Designing a nanobody against a C39 family peptidase

An arginine on a C39 family peptidase from Bacillaceae meets two aspartates of the starting nanobody, forming a salt bridge with each. Elsewhere in the site, the nanobody's CDR3 loop lies against a largely hydrophobic patch. Every structure and outcome here comes from computation, not from measurement.

Target sequence: MAKEIKRDPTPFKKVNGKIFFGNPYDGFVGDMYSLKTPGYGVYHGPLAELAKKYIPNRVTDMTGSEFNDILYPVSEGRPVLVIHNSWFKELPDSQFQTWHTPTGKVKITMREHAVLITGYDEKYVYFNDPLANLKNRKVDNKDFIEGWVQMGSQAISYVNS

Starting nanobody: EVKLVESGGGLVQPGGSLRLSCAASGSLSSLNSVGWYRQTPGKQRDLVADITSGDDTDYGDSVKGRFTISRDNTKNTVYLQMNSLKPEDTAVYYCYGKLSFLISYWGQGTQVTVSS

This is the structural model for those sequences.
């Protein structure tokens, strides 16, 4: 599956402190199979496109939704994948760098992360972190939402047919 | 293929020090972040420390001020200097590298035992 994801093949280059690289909105940036070049990853669009190839008509890219709207699938027992950061709150500007890509400038953090929202209440958002192999983590809901919005309100859900 | 190999674990008395090393089979600068988790039996892994490709560091609350993460990109090695060790630091320590939110790598783990 990862081998079939759309790629942004733009090579990494750093000139006078400016970073030139690919755009994770356009495709997977970096080399996912070796440590010979910098790696980064991919954002919601290419990831949703890949998922739709395997489970057609059951994947919804909910990026740009209000947070309350992505809680609806969660309330029905369907986890929602979100792009976040590893602090799970709004990051200071010092945590971001600007990449100059063929399709424009993009602000990037190396603390980029993804989790599966599994539940919520009036105080907390509950989630699993499969990449770090952690389950049932909870975070203050205001902090979680602010960080999520800062990361572009990126969310992907699926539905049972 | 990426391999991460830990070394430097062992038995140490409370108050002592250890330095863990993690050798990578490729360029560390290609990973978004590298670091260390630890695990005690029956519990989930806890973040100990990590360092991003931009040299930003993070530490678990229980180890702040006592542990220091660093890396040497020319040797493709990340280090964890552990000072003022306590019995509660006893765990298996895993080297961890994140290429992307889709792809992570883990070492086999090294045992650290702090005996009272």
């Amino acid at each position: 599956m990862a081998k079939e994801i759309k790629r942004d093949p733009t090579p990494f280059k750093k000139v006078n402190g400016k970073i030139f690289f690919g755009n994770p909105y356009d495709g997977f940036v970096g080399d996912m199979y070796s440590l010979k070049t910098p790696g980064y990853g991919v954002y919601h669009g290419p990831l949703a496109e890949l998922a739709k190839k395997y489970i057609p008509n059951r994947v919804t890219d909910m990026t740009g939704s209000e947070f309350n709207d992505i809680l609806y699938p969660v309330s029905e027992g369907r986890p929602v994948l979100v792009i976040h950061n590893s602090w799970f709150k709004e990051l200071p500007d010092s945590q971001f760098q600007t990449w100059h890509t063929p399709t424009g400038k993009v602000k990037i953090t190396m603390r980029e992360h993804a989790v599966l929202i599994t539940g919520y209440d009036e105080k907390y958002v509950y989630f699993n972190d499969p990449l770090a192999n952690l389950k049932n983590r909870k975070v203050d809901n205001k902090d979680f939402i602010e960080g999520w919005v800062q990361m572009g309100s990126q969310a992907i859900s699926y539905v049972n047919s | 293929e990426v391999k991460l190999v830990e070394s430097g674990g062992g038995l140490v008395q409370p108050g002592g020090s250890l330095r863990l090393s993690c050798a990578a089979s490729g360029s560390l600068s290609s990973l978004n972040s590298v670091g260390w988790y630890r695990q005690t039996p029956g519990k989930q892994r806890d973040l100990v420390a990590d360092i991003t490709s931009g040299d930003d560091t993070d530490y678990g609350d229980s180890v702040k001020g006592r542990f220091t993460i660093s890396r040497d990109n020319t040797k493709n090695t990340v280090y964890l200097q552990m000072n003022s060790l306590k019995p509660e630091d006893t765990a298996v320590y895993y080297c961890y590298g994140k290429l992307s939110f889709l792809i992570s790598y883990w070492g086999q783990g090294t045992q650290v035992t702090v005996s009272s």

Numbering runs sequentially along each chain and follows no antibody scheme. Each trial modifies the incumbent, the best design so far.

The first trial, D50N in CDR2, ranks worse than the starting design. Binder D50 forms one of the salt bridges to that arginine, target R111, and the variant cannot be placed reliably on the target. Asparagine has nearly the same shape but no charge, so the missing charge is the likely cause.

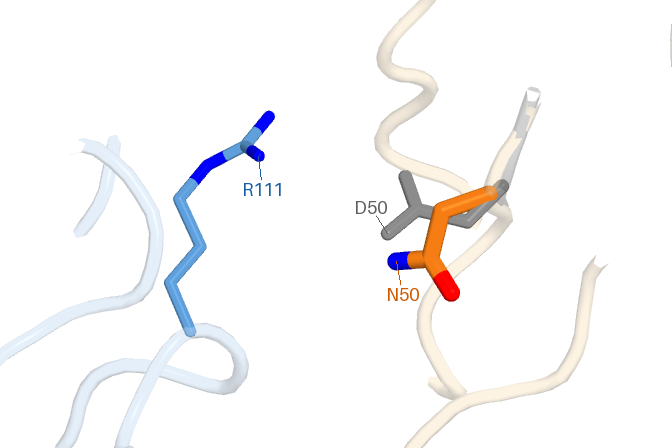
D50N beside target R111, with the old side chain in gray, the new one in orange and the target in blue. Only one of the repeated predictions is pictured each time, with dashes for its possible hydrogen bonds; the description keeps to bonds found in a majority of the models.

D50W is also predicted to be deleterious, and its binding geometry is uncertain. Tryptophan adds bulk, but what it shares with asparagine is an inability to form the salt bridge with target R111. The aspartate stays.

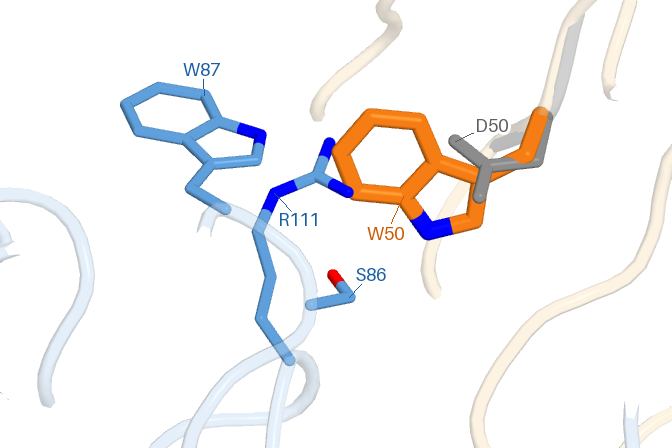
D50W laid onto the earlier design's pose, with target S86, W87 and R111.

S104V, in CDR3, is predicted to be neutral and is not kept. The serine rests against target L131 and hydrogen bonds to its backbone. Valine keeps the packing but has no hydroxyl for the bond, while binder N32 gains contact with target M110. That hydrogen bond appears dispensable, or easily compensated.

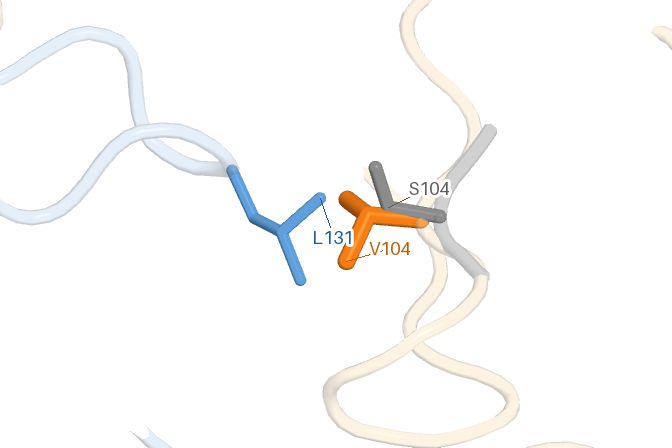
S104V next to target L131.

L31I+S104R ranks far worse. In the incumbent, binder L31 in CDR1 touches target L35, and binder S104 sits at target L131. The variant gives no dependable model of the complex, so contacts cannot tell us whether the branched isoleucine, the long charged arginine or the pair is responsible.

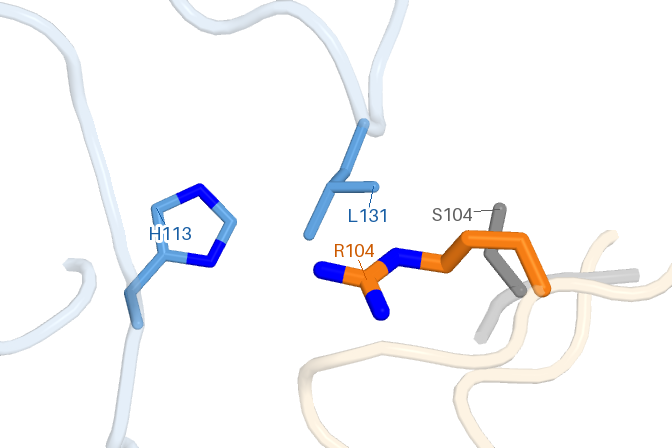
S104R with target H113 and L131.

S30Y+S104R leaves predicted affinity about the same, and the starting design remains the incumbent. In CDR1, tyrosine trades the serine's side-chain hydrogen bonds to the backbone of target L35 and T37 for broader packing along L35 to P38. The new arginine hydrogen bonds to target H113, while binder K98 loses its own bond to that histidine. Arginine can thus be tolerated at 104, which casts suspicion on L31I in the previous trial, although the tyrosine could be masking a cost.

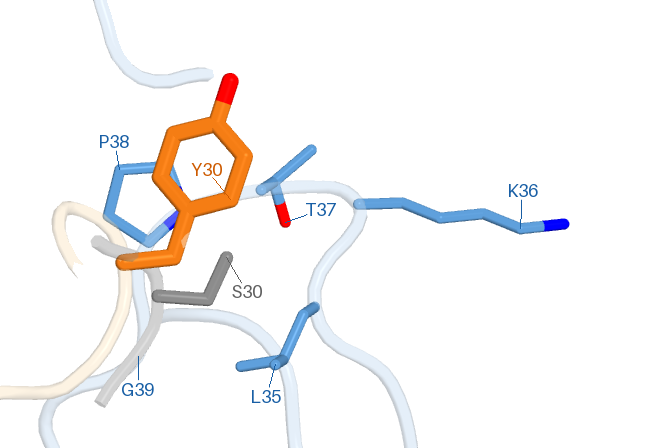
S30Y along the target loop from L35 to G39.

With D58N+K98R, predicted affinity is much higher, and this design becomes the incumbent. In CDR2, binder D58 had a hydrogen bond to target W87, whereas asparagine lies against that ring and bonds to target Q95. In CDR3, arginine keeps the lysine's bond to target H113 but drops the one to the E112 backbone. The whole nanobody also shifts, bringing its N32 to target G39 and M110 and its Q44 to the backbone of target K138. Either replacement, or the new seating they produce together, could account for the gain.

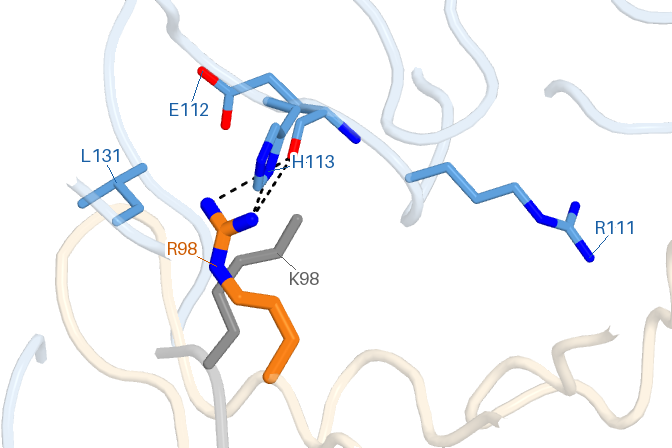
K98R among target R111, E112, H113 and L131.

R98N+S100A ranks about level with the new incumbent and is not carried forward. The shorter asparagine loses the bond to target H113 and only grazes L131. Alanine gives up the serine's bond to the backbone of target M32 but sits against M32 and G39. Neither hydrogen bond seems essential in this pose.

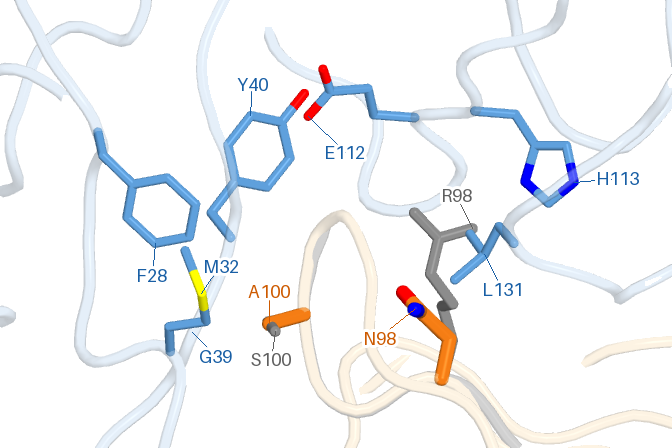
R98N and S100A, with target residues including M32, G39, H113 and L131.

Y59F+F101L is expected to hurt binding. Binder position 59 only brushes target W87 with either side chain. Binder F101, however, reaches into a pocket lined by target F28, V42, L47, I83 and A114, and leucine no longer touches F28, L47 or I83. An underfilled pocket is a plausible cause, though the replacements are not tested separately and a salt bridge from binder D46 to target R137 also disappears.

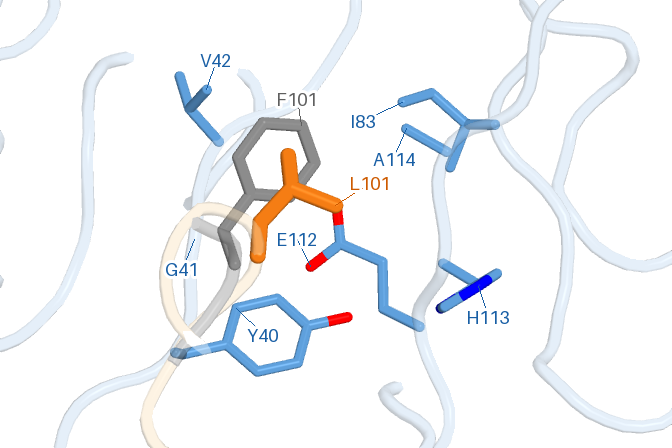
F101L with target residues including V42, I83, E112 and A114.

F101P+L102M is predicted to bind worse as well. Methionine touches target A2 and M32, just as leucine did. Proline meets only target F28, Y40 and G41, leaving most of the pocket unvisited. It also loses the backbone hydrogen bond to target Y40, which fits its lack of an amide hydrogen. The contacts point toward position 101 without excluding a role for the methionine.

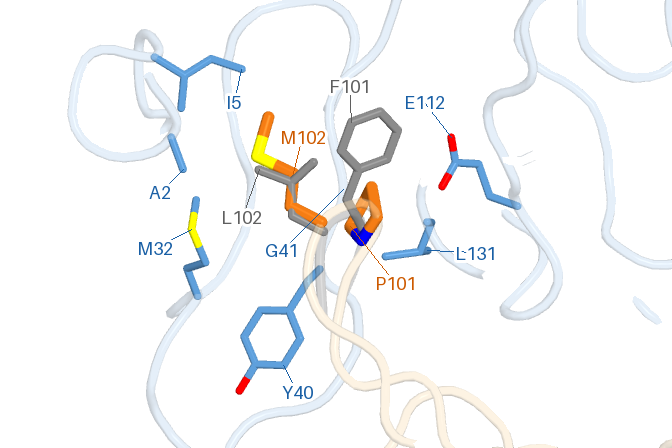
F101P and L102M, with target residues including A2, M32, Y40 and G41.

For T52R+S104V, predicted affinity is far lower. Binder T52 in CDR2 nestles against target M110 and R111, and the variant has no trustworthy placement. Since S104V alone was neutral in the starting design, T52R is the likelier culprit: it would put a long, positive side chain beside the target's own arginine.

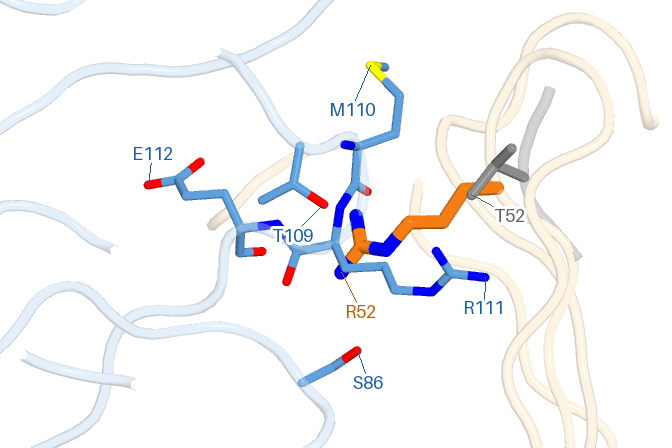
T52R laid onto the earlier design's pose, with target S86 and T109 to E112.

I103V ranks better and joins D58N+K98R in the incumbent. This CDR3 residue leans on target Y33 both before and after losing a methyl group, and binder N58 loses its hydrogen bond to target Q95. The smaller side chain may sit more comfortably, but the contacts do not explain the improvement.

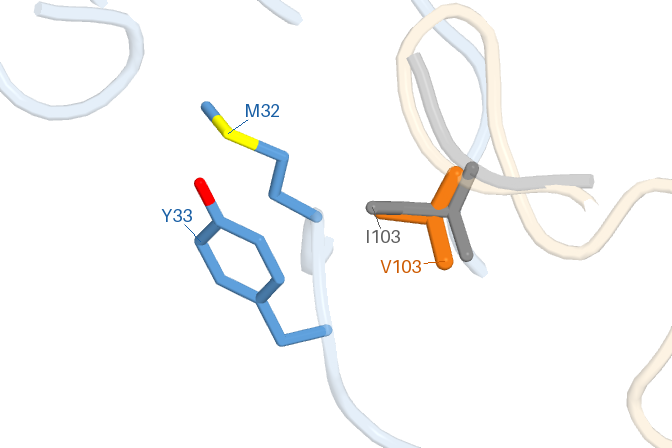
I103V beside target M32 and Y33.

N58D, which restores the starting residue, is predicted to be deleterious. Aspartate keeps the contact with target W87 and even adds a hydrogen bond to Q95. Elsewhere, binder R98 gains a salt bridge to target E112, while binder D61 loses one to target K89 and binder Q44 loses its bond to target R137. This trial isolates position 58 and supports keeping asparagine, perhaps because a neutral amide suits the tryptophan's surroundings better than another charge near binder D50 and D56.

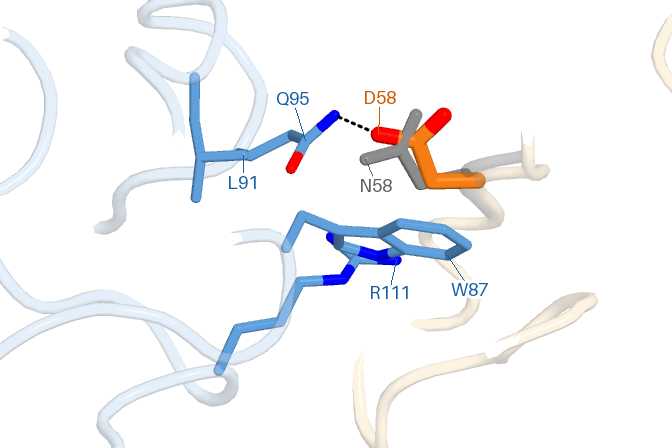
N58D with target W87, L91, Q95 and R111.

L99I+S104H ranks far below the incumbent. Binder L99 in CDR3 lies along target Y33, S34 and L35, whereas isoleucine meets M32 and L35. Histidine retains the bond to the backbone of target L131 and adds packing there and on A132, but binder Q44 loses contact with target R137. Branching close to the backbone at 99 may disturb the loop's fit, though the histidine could share the blame.

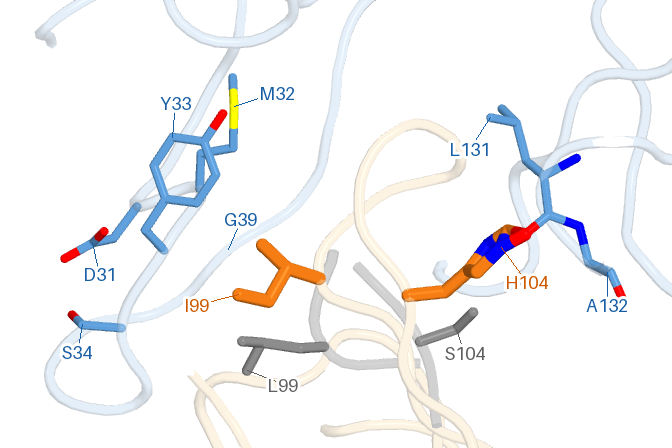
L99I and S104H, with target residues including M32, Y33, S34, L131 and A132.

L99Y on its own is predicted to bind much worse. Tyrosine spreads over more of the target, including F28, M32 and P38, and hydrogen bonds to the backbone of D31 and T37. Yet it leaves target Y33 and S34, as isoleucine did, and binder V2 and S30 stop packing against target L35. Leucine's particular fit to this loop apparently matters more than a wider footprint.

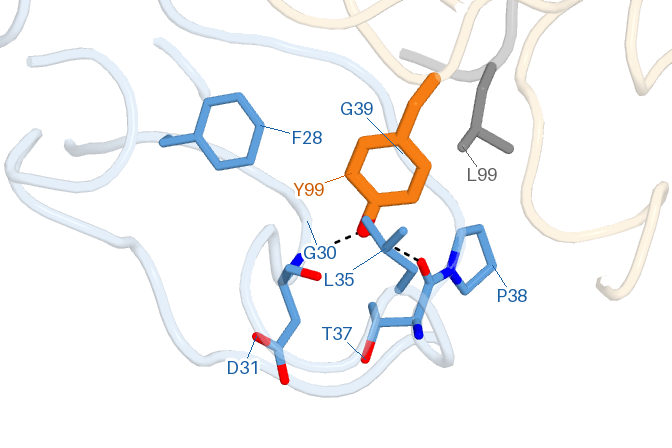
L99Y among target residues including F28, D31, L35, T37 and P38.

F101Y lowers predicted affinity sharply. Tyrosine keeps the backbone bond to target Y40 but loses contact with target F28, I83 and L131. The only added group is a hydroxyl, so the likely explanation is that this hydrophobic pocket cannot accommodate the extra length and polarity without displacing the ring.

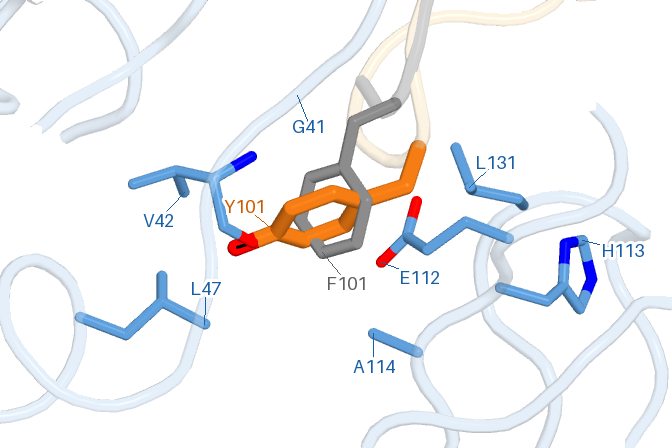
F101Y with target residues including V42, L47, A114 and L131.

The best design overall is therefore D58N+K98R+I103V. It ranks far better than the starting nanobody, and its interface is modelled with confidence.

Final nanobody: EVKLVESGGGLVQPGGSLRLSCAASGSLSSLNSVGWYRQTPGKQRDLVADITSGDDTNYGDSVKGRFTISRDNTKNTVYLQMNSLKPEDTAVYYCYGRLSFLVSYWGQGTQVTVSS

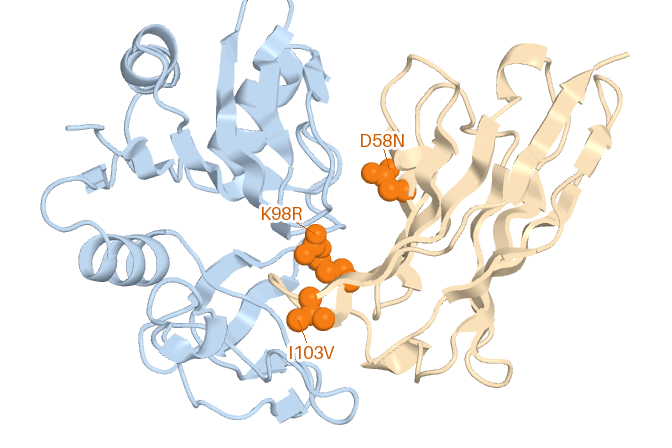
The final complex, with the target in pale blue, the binder in pale orange and the side chains changed by D58N+K98R+I103V as orange spheres.

Against this target, the predictions favor a closely fitted hydrophobic CDR3: phenylalanine at binder position 101 for the pocket around target V42 and I83, leucine at 99 along target Y33 to L35, and valine over isoleucine at 103. In CDR2, they favor aspartate at 50 to pair with target R111, probably a compact residue such as threonine at 52, and neutral asparagine at 58 against target W87. Binder positions 30, 98, 100 and 104 look more forgiving, although most of that evidence comes from paired replacements.

The changes to avoid are removing the charge at 50, putting smaller or more polar side chains at 101, enlarging 99 and, less certainly, placing a positive residue beside target R111 or swapping binder L31 or L99 for isoleucine. Extra hydrogen bonds alone do not assure higher predicted affinity at this site.